Q: The target is a Cryomorphaceae peptidyl-prolyl cis-trans isomerase: MNWMTKSVLILASLALFSSSCESDVKKQPRTYTQEELLDANRKMVNSESDYIDEYISRNDWKMEKTATGLRYEIYHDTAGPSPTAEMIATVTYRAYLLDSTEVANTAMAGPQQFRIGRDAVISGLHEAVTLLSPGDSARFIMPAYLAYGLTGDKNIPSNAAIFYDLSLVNIQ

The starting minibinder is: MLIEILEELQEEYGGSHSAFMIRAKKAAIEYLDENEEEGESEEEREEELRYLLYLASNQYYRFIARRNQ

In silico complex, binder last:
Amino acid sequence: MNWMTKSVLILASLALFSSSCESDVKKQPRTYTQEELLDANRKMVNSESDYIDEYISRNDWKMEKTATGLRYEIYHDTAGPSPTAEMIATVTYRAYLLDSTEVANTAMAGPQQFRIGRDAVISGLHEAVTLLSPGDSARFIMPAYLAYGLTGDKNIPSNAAIFYDLSLVNIQ
Amino acid sequence: MLIEILEELQEEYGGSHSAFMIRAKKAAIEYLDENEEEGESEEEREEELRYLLYLASNQYYRFIARRNQ
Repeated sequence: MNWMTKSVLILASLALFSSSCESDVKKQPRTYTQEELLDANRKMVNSESDYIDEYISRNDWKMEKTATGLRYEIYHDTAGPSPTAEMIATVTYRAYLLDSTEVANTAMAGPQQFRIGRDAVISGLHEAVTLLSPGDSARFIMPAYLAYGLTGDKNIPSNAAIFYDLSLVNIQ
Repeated sequence: MLIEILEELQEEYGGSHSAFMIRAKKAAIEYLDENEEEGESEEEREEELRYLLYLASNQYYRFIARRNQ
């Protein structure tokens, strides 16, 4: 006991362990400093970034990377204004995991509408439409933190990057 | 300090990953603006933003896991 302060959960990221709360039996689970957790975090981001960049290279695409890490390439470009927050975007798309598994397709369910900055769609889609004008078609790759994160979704595994082939149909 | 901000956002906006991440992105940008380092390049700032967004995304997952216990 004197050797270790065990019970202090310093950062919320410590909840990644099933934590906690144990006693005293064998050695306590290692707690991580904030800096150690940030270093591990940087490593994971860089590893995902490298994986995405290798995927782009294999497809011979020329994508730009935004400040958040979203990758995109507009392959059908139509002049016009881009939407901003509070506007409603209407999009069509096909979405895939990077192993080419299709996970969503608006051709079957119809176009998707959402209010930019408000509605519960992944943050990568909110950003993606601000890069486009109505009539544009583009490819996007969203790191998992811009998509579904560790939570995943029905057809989307934890920590999955998502590829979108997306068209912006309308803004209002 | 950022971790504390993320904890407050979880309590207020923890209903969905997307709702949380929209607010977390704004919070991360504000945090970087308030903690601007002298001589920091734009590229270094963008790398830090990506690290903060990944952290926020993981924080949301942990929050949901605790609620479902």

A: Every structure and outcome here is a computed prediction, not a laboratory measurement.

Q: Binder Tyr61 rests against target Leu150 and Thr151. How does Tyr61Glu stack up against the starting baseline?

A: Roughly level in predicted binding, so the baseline stays. Glu61 keeps both contacts and hydrogen-bonds to Thr151, but binder Asn58 leaves Leu150, perhaps offsetting that gain.

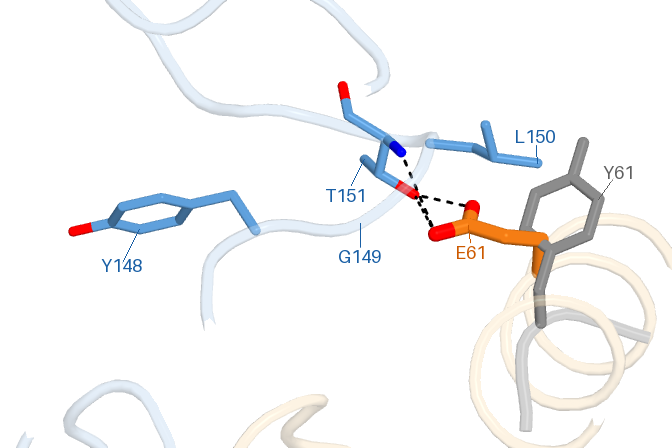
Tyr61Glu near target Leu150 and Thr151, with the old side chain gray, the new orange and target residues blue. Dashes in these pictures mark polar contacts in a single prediction; the description keeps to bonds found in a majority of the models.

Q: Binder His17 contacts target Ala147 and Tyr148; Leu49 meets target Ala67 and Thr68; Tyr54 meets target Asn41, Met44, Val45 and Tyr145. Would you expect His17Phe, Leu49Tyr and Tyr54Ile to loosen the hold?

A: Yes, the modelled hold loosens. Phe17 lacks the hydrogen bond to Ala147, Ile54 misses Met44, and binder Arg50 loses its bond to target Thr66. Any of these could contribute.

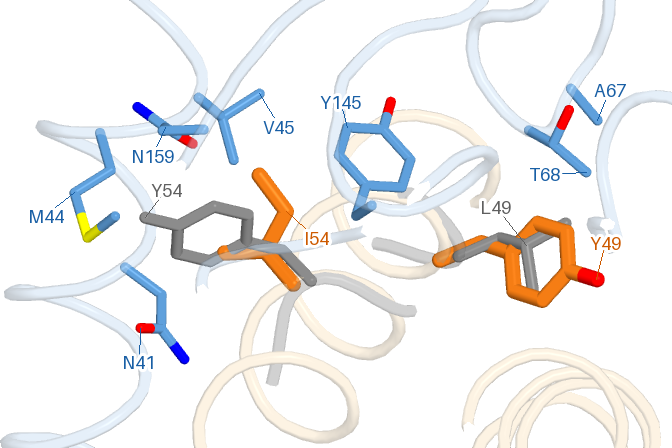
Tyr54Ile and Leu49Tyr near target Met44, Val45 and Ala67.

Q: Binder Ser16 grazes target Ala120, His17 bonds to target Ala147, and Ser57 touches target Tyr145. Do Ser16Asp, His17Arg and Ser57Asn tighten binding?

A: No, predicted binding is far weaker. No reliable pose emerges, so contacts cannot explain why.

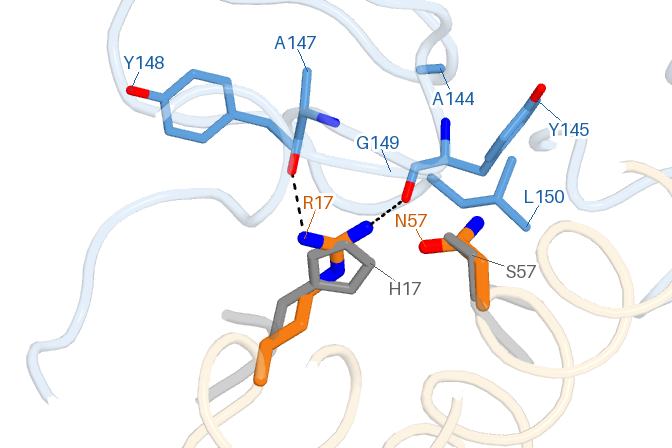
His17Arg and Ser57Asn near target Tyr145 and Ala147.

Q: Binder Arg50 hydrogen-bonds to the target backbone at Thr66 and Ala67. Binder Leu55 skims target Leu38 and Asn41, while Arg62 has no steady partner. Should I prioritize Arg50Gly, Leu55Pro and Arg62Val?

A: No, expected binding falls sharply, with no dependable pose. Glycine cannot supply arginine's side-chain bonds, and both glycine and proline may destabilize the binder's third helix.

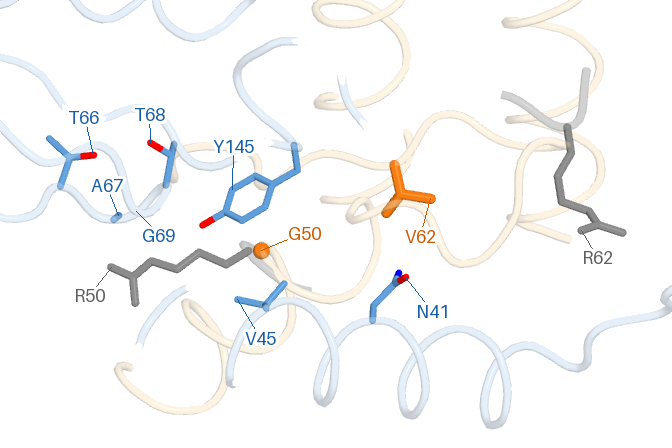
Arg50Gly and Arg62Val, with target Asn41, Thr66 and Ala67.

Q: On that helix, Ser57 touches target Tyr145. True or false: Ser57Asp would favor binding.

A: True, by a large predicted margin, and it becomes the baseline. Asp57 keeps Tyr145, reaches target Gly149 and hydrogen-bonds to target Leu150's backbone. Its carboxylate probably anchors this loop by accepting a bond from a backbone NH, outweighing the loss of binder His17's bond as the pose shifts.

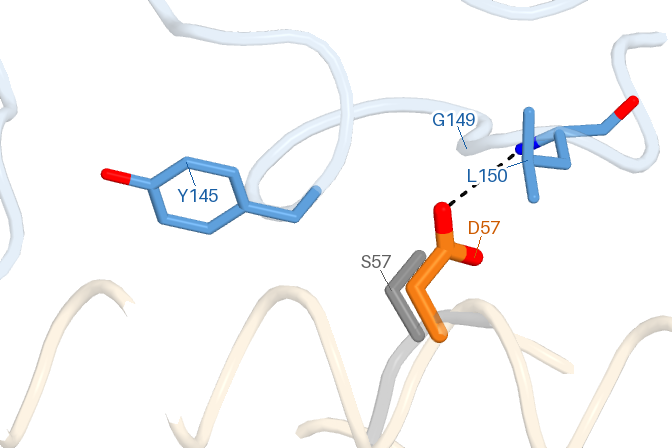
Ser57Asp near target Tyr145, Gly149 and Leu150.

Q: Binder Tyr61 still lies against target Leu150 and Thr151. How does Tyr61Phe compare with the baseline?

A: About even in the prediction, and it isn't kept. Phe61 preserves both contacts, suggesting the hydroxyl is dispensable.

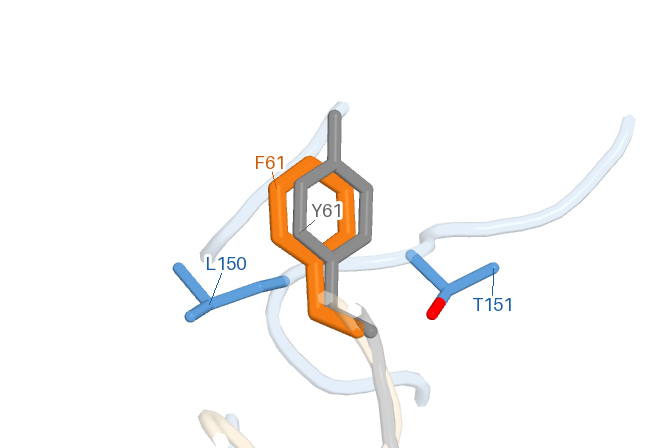
Tyr61Phe near target Leu150 and Thr151.

Q: Binder Arg50 bonds to target Thr66 and Ala67, but sits near the like charge of target Lys65. Would Arg50Gln loosen the hold?

A: Yes, the predicted hold loosens greatly, leaving no convincing pose. Arginine's reach and hydrogen-bond donors likely matter more than the repulsion.

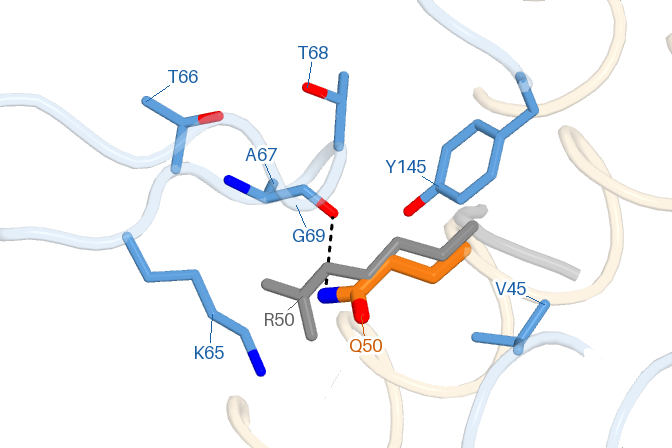
Arg50Gln near target Lys65, Thr66 and Ala67.

Q: Binder Ser16 brushes target Ala120, Leu49 meets target Ala67 and Thr68, and Tyr54 covers the target helix around Met44. Do Ser16Val, Leu49Tyr and Tyr54Arg give tighter binding?

A: No, computed binding is much weaker, without a trustworthy pose. Leu49Tyr now appears in two losing combinations, though neither isolates it.

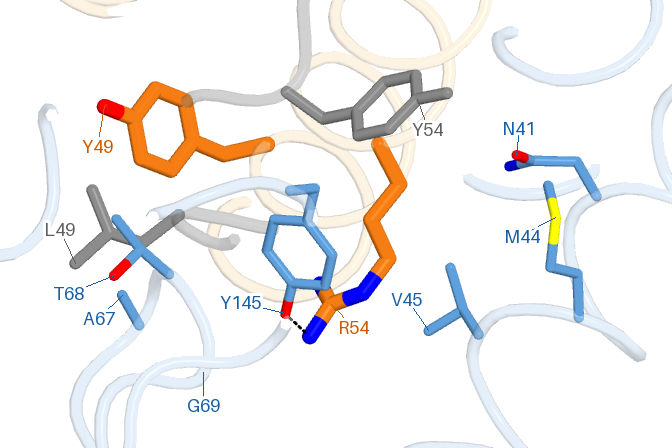
Tyr54Arg and Leu49Tyr near target Met44, Ala67 and Thr68.

Q: Binder Ile22 touches target His126, Glu48 grazes target Arg42, and Leu49 meets target Ala67 and Thr68. Should I prioritize Ile22Thr, Glu48Leu and Leu49Ser?

A: No, predicted binding drops steeply and the placement is uncertain. Making two hydrophobic contact residues smaller and polar may be responsible.

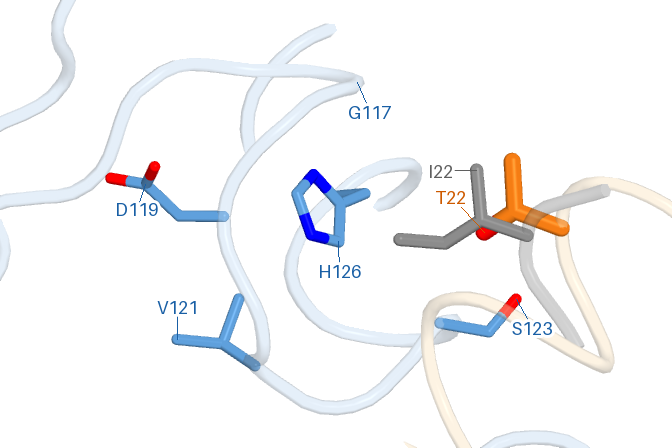
Ile22Thr, laid onto the earlier design's pose, near target Gly117 and His126.

Q: Binder Ser16 and Tyr60 skim target Ala120 and Thr151 respectively, and Lys25 leans on target Thr68. True or false: Ser16Leu, Lys25His and Tyr60Lys would favor binding.

A: False; they strongly disfavor it in the prediction, and no clear pose remains. Larger residues may suit the binder's Ser16 loop poorly, but that substitution isn't isolated.

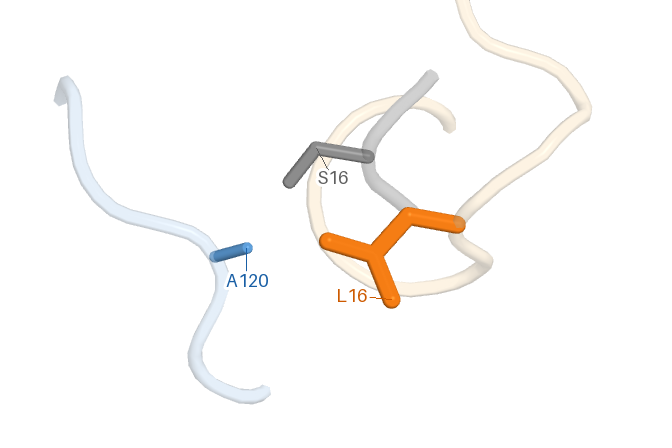
Ser16Leu near target Ala120.

Q: Binder Asn58 touches target Leu150, while binder Met1 and Glu37 lack steady contacts. How do Met1Gly, Glu37Val and Asn58Leu stack up?

A: Ahead in predicted binding, so all three join the baseline. Of these, only Leu58 steadily touches the target, and it plausibly suits nonpolar Leu150 better than an amide does. The pose also shifts, restoring binder Ile22's contact with target Gly117, so credit remains uncertain.

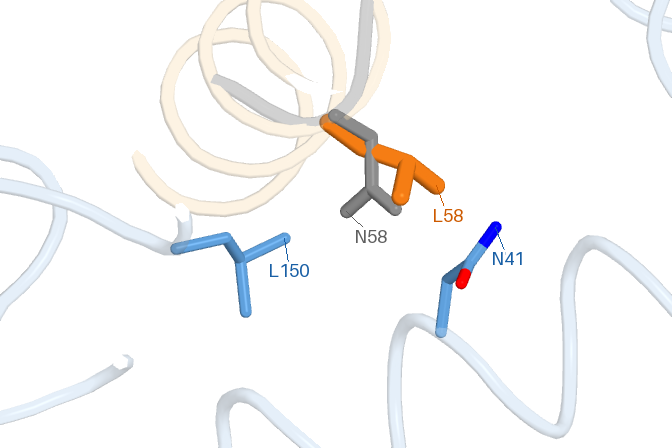
Asn58Leu near target Asn41 and Leu150, with the old binder laid onto the new pose.

Q: Binder Ser18 sits against target Ala120 and Val121; binder Gln10 and Ala19 have no steady partners. Would Gln10Ala, Ser18Gly and Ala19Gln loosen the hold?

A: No, the modelled hold tightens, and all three carry forward. On the binder's second helix, Gly18 makes only glancing contact, while Gln19 hydrogen-bonds to target Arg118's backbone and touches target Asp119 and Ala120. Binder His17 regains its bond to target Ala147, and binder Met21 reaches target Tyr145. A smaller residue beside a longer one may let the helix settle better.

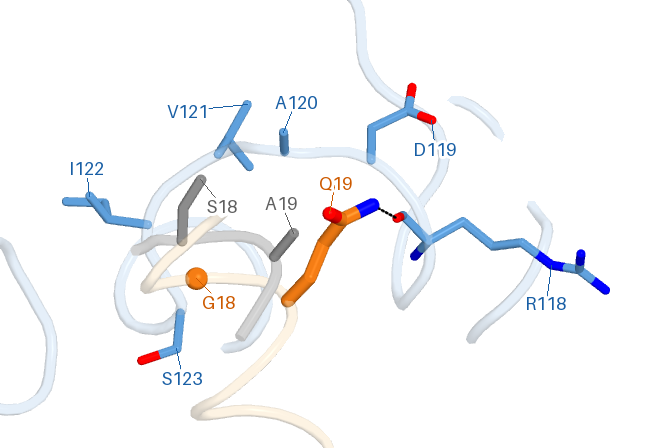
Ser18Gly and Ala19Gln near target Arg118, Ala120 and Val121.

Q: Binder Ile22 meets target Gly117 and His126, Glu48 forms a salt bridge with target Arg42, and Leu53 rests on target Thr68 and Tyr145. Does a variant with Ile22Val, Glu48Gln and Leu53Arg bind more tightly?

A: No, far less tightly by prediction, with no reliable pose. A charge in Leu53's packing site is one plausible cause, and shortening Ile22 is another.

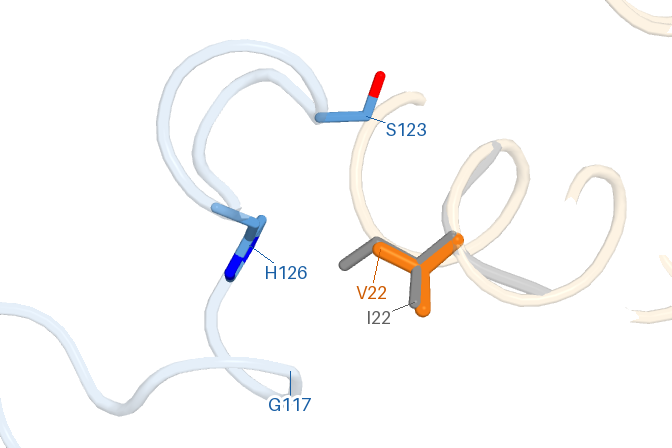
Ile22Val, laid onto the earlier design's pose, near target Gly117 and His126.

Q: Binder Glu40 has no steady partner, Glu46 touches target Ala67, and Tyr54 spans target Asn41, Met44, Val45 and Tyr145. Should I prioritize Glu40Gln, Glu46Asp and Tyr54Gly?

A: There's no particular reason; expected binding is about unchanged, and the baseline stays. Asp46 keeps Ala67. Gly54 gives up most of the ring's packing, but binder Leu55 engages target Leu38 and Asn41, and Leu58 reaches target Leu37, possibly compensating.

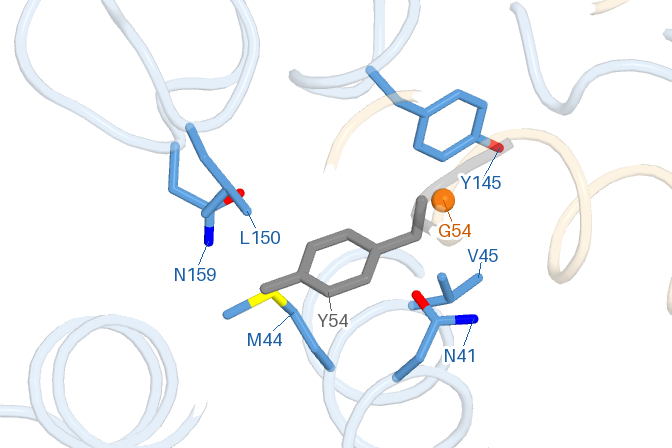
Tyr54Gly near target Asn41, Met44, Val45 and Tyr145.

Q: Binder Glu46 touches target Ala67, Glu48 pairs with target Arg42, and Tyr54 spans the same four residues. True or false: Glu46Lys, Glu48Tyr and Tyr54Arg would favor binding.

A: False; predicted binding hardly moves, so none is kept. Lys46 retains Ala67, Tyr48 trades the salt bridge for contact with target Leu38, and Arg54 preserves tyrosine's contacts while hydrogen-bonding to target Asn41. Arginine's long chain apparently can replace the ring here.

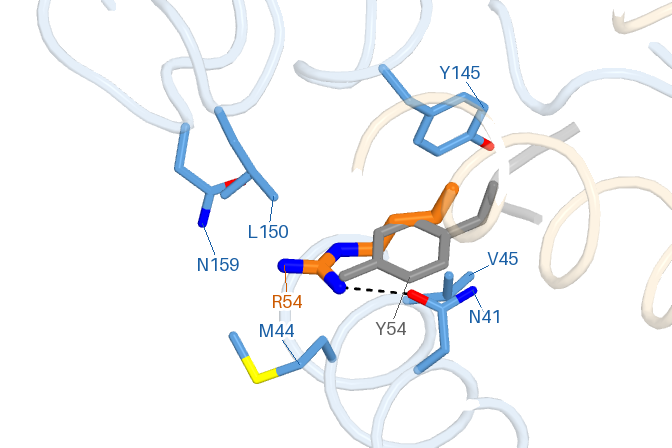
Tyr54Arg near target Asn41, Met44, Val45 and Tyr145.

Q: Binder Ile3 lacks steady contacts, Glu48 pairs with target Arg42, and Leu58 touches target Leu150. How do Ile3Leu, Glu48Asn and Leu58Met compare with the baseline?

A: Roughly level in computed binding, so the baseline stands. Leu3 reaches target Leu37, Asn48 only grazes Arg42, and Met58 keeps Leu150. The salt bridge again seems dispensable.

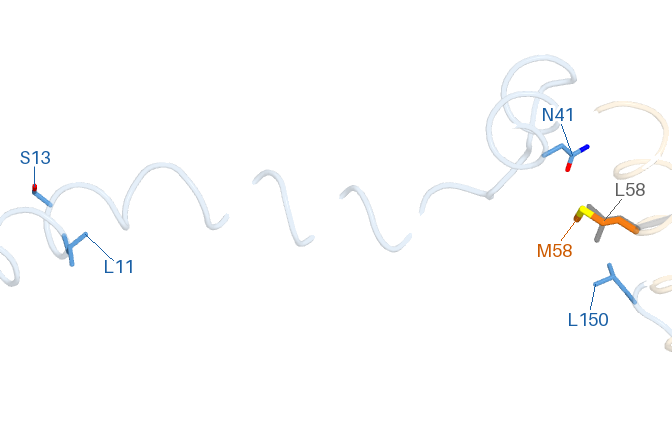
Leu58Met near target Asn41 and Leu150.

Q: Which design is best overall?

A: The one carrying Met1Gly, Gln10Ala, Ser18Gly, Ala19Gln, Glu37Val, Ser57Asp and Asn58Leu. Its interface is confidently modelled, and it is predicted to bind far better than the start: GLIEILEELAEEYGGSHGQFMIRAKKAAIEYLDENEVEGESEEEREEELRYLLYLADLQYYRFIARRNQ

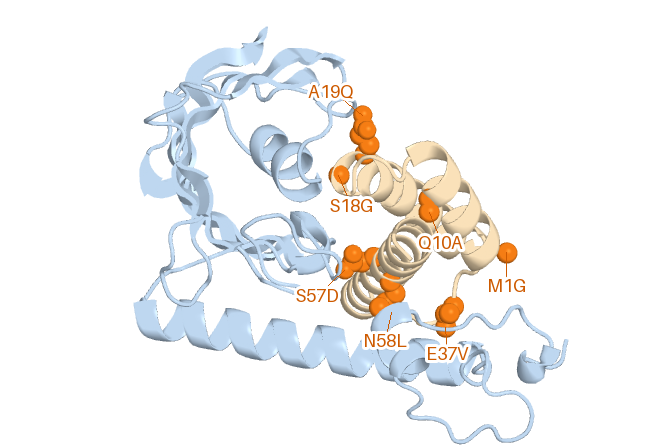
The final complex, with the target pale blue, the binder pale orange and side chains differing from the start as orange spheres.

Q: What does this target want from a binder?

A: The predictions favor side chains that hydrogen-bond to its backbone. Binder Asp57 and Arg50 have the clearest support, from single substitutions, while Gln19 and His17 have support only from combinations. Around them, the favored binder places hydrophobic Ile22, Leu49, Leu53 and leucine or methionine at 58. Binder Tyr51 bonds to target Asn46, but its importance is untested. Binder positions 46, 48, 54 and 61 appear more tolerant.

The predictions argue against replacing Arg50. More tentatively, because the substitutions come in groups, they disfavor enlarging Ser16, changing Ile22 or Leu49, putting a charge at 53 and introducing proline into the third helix.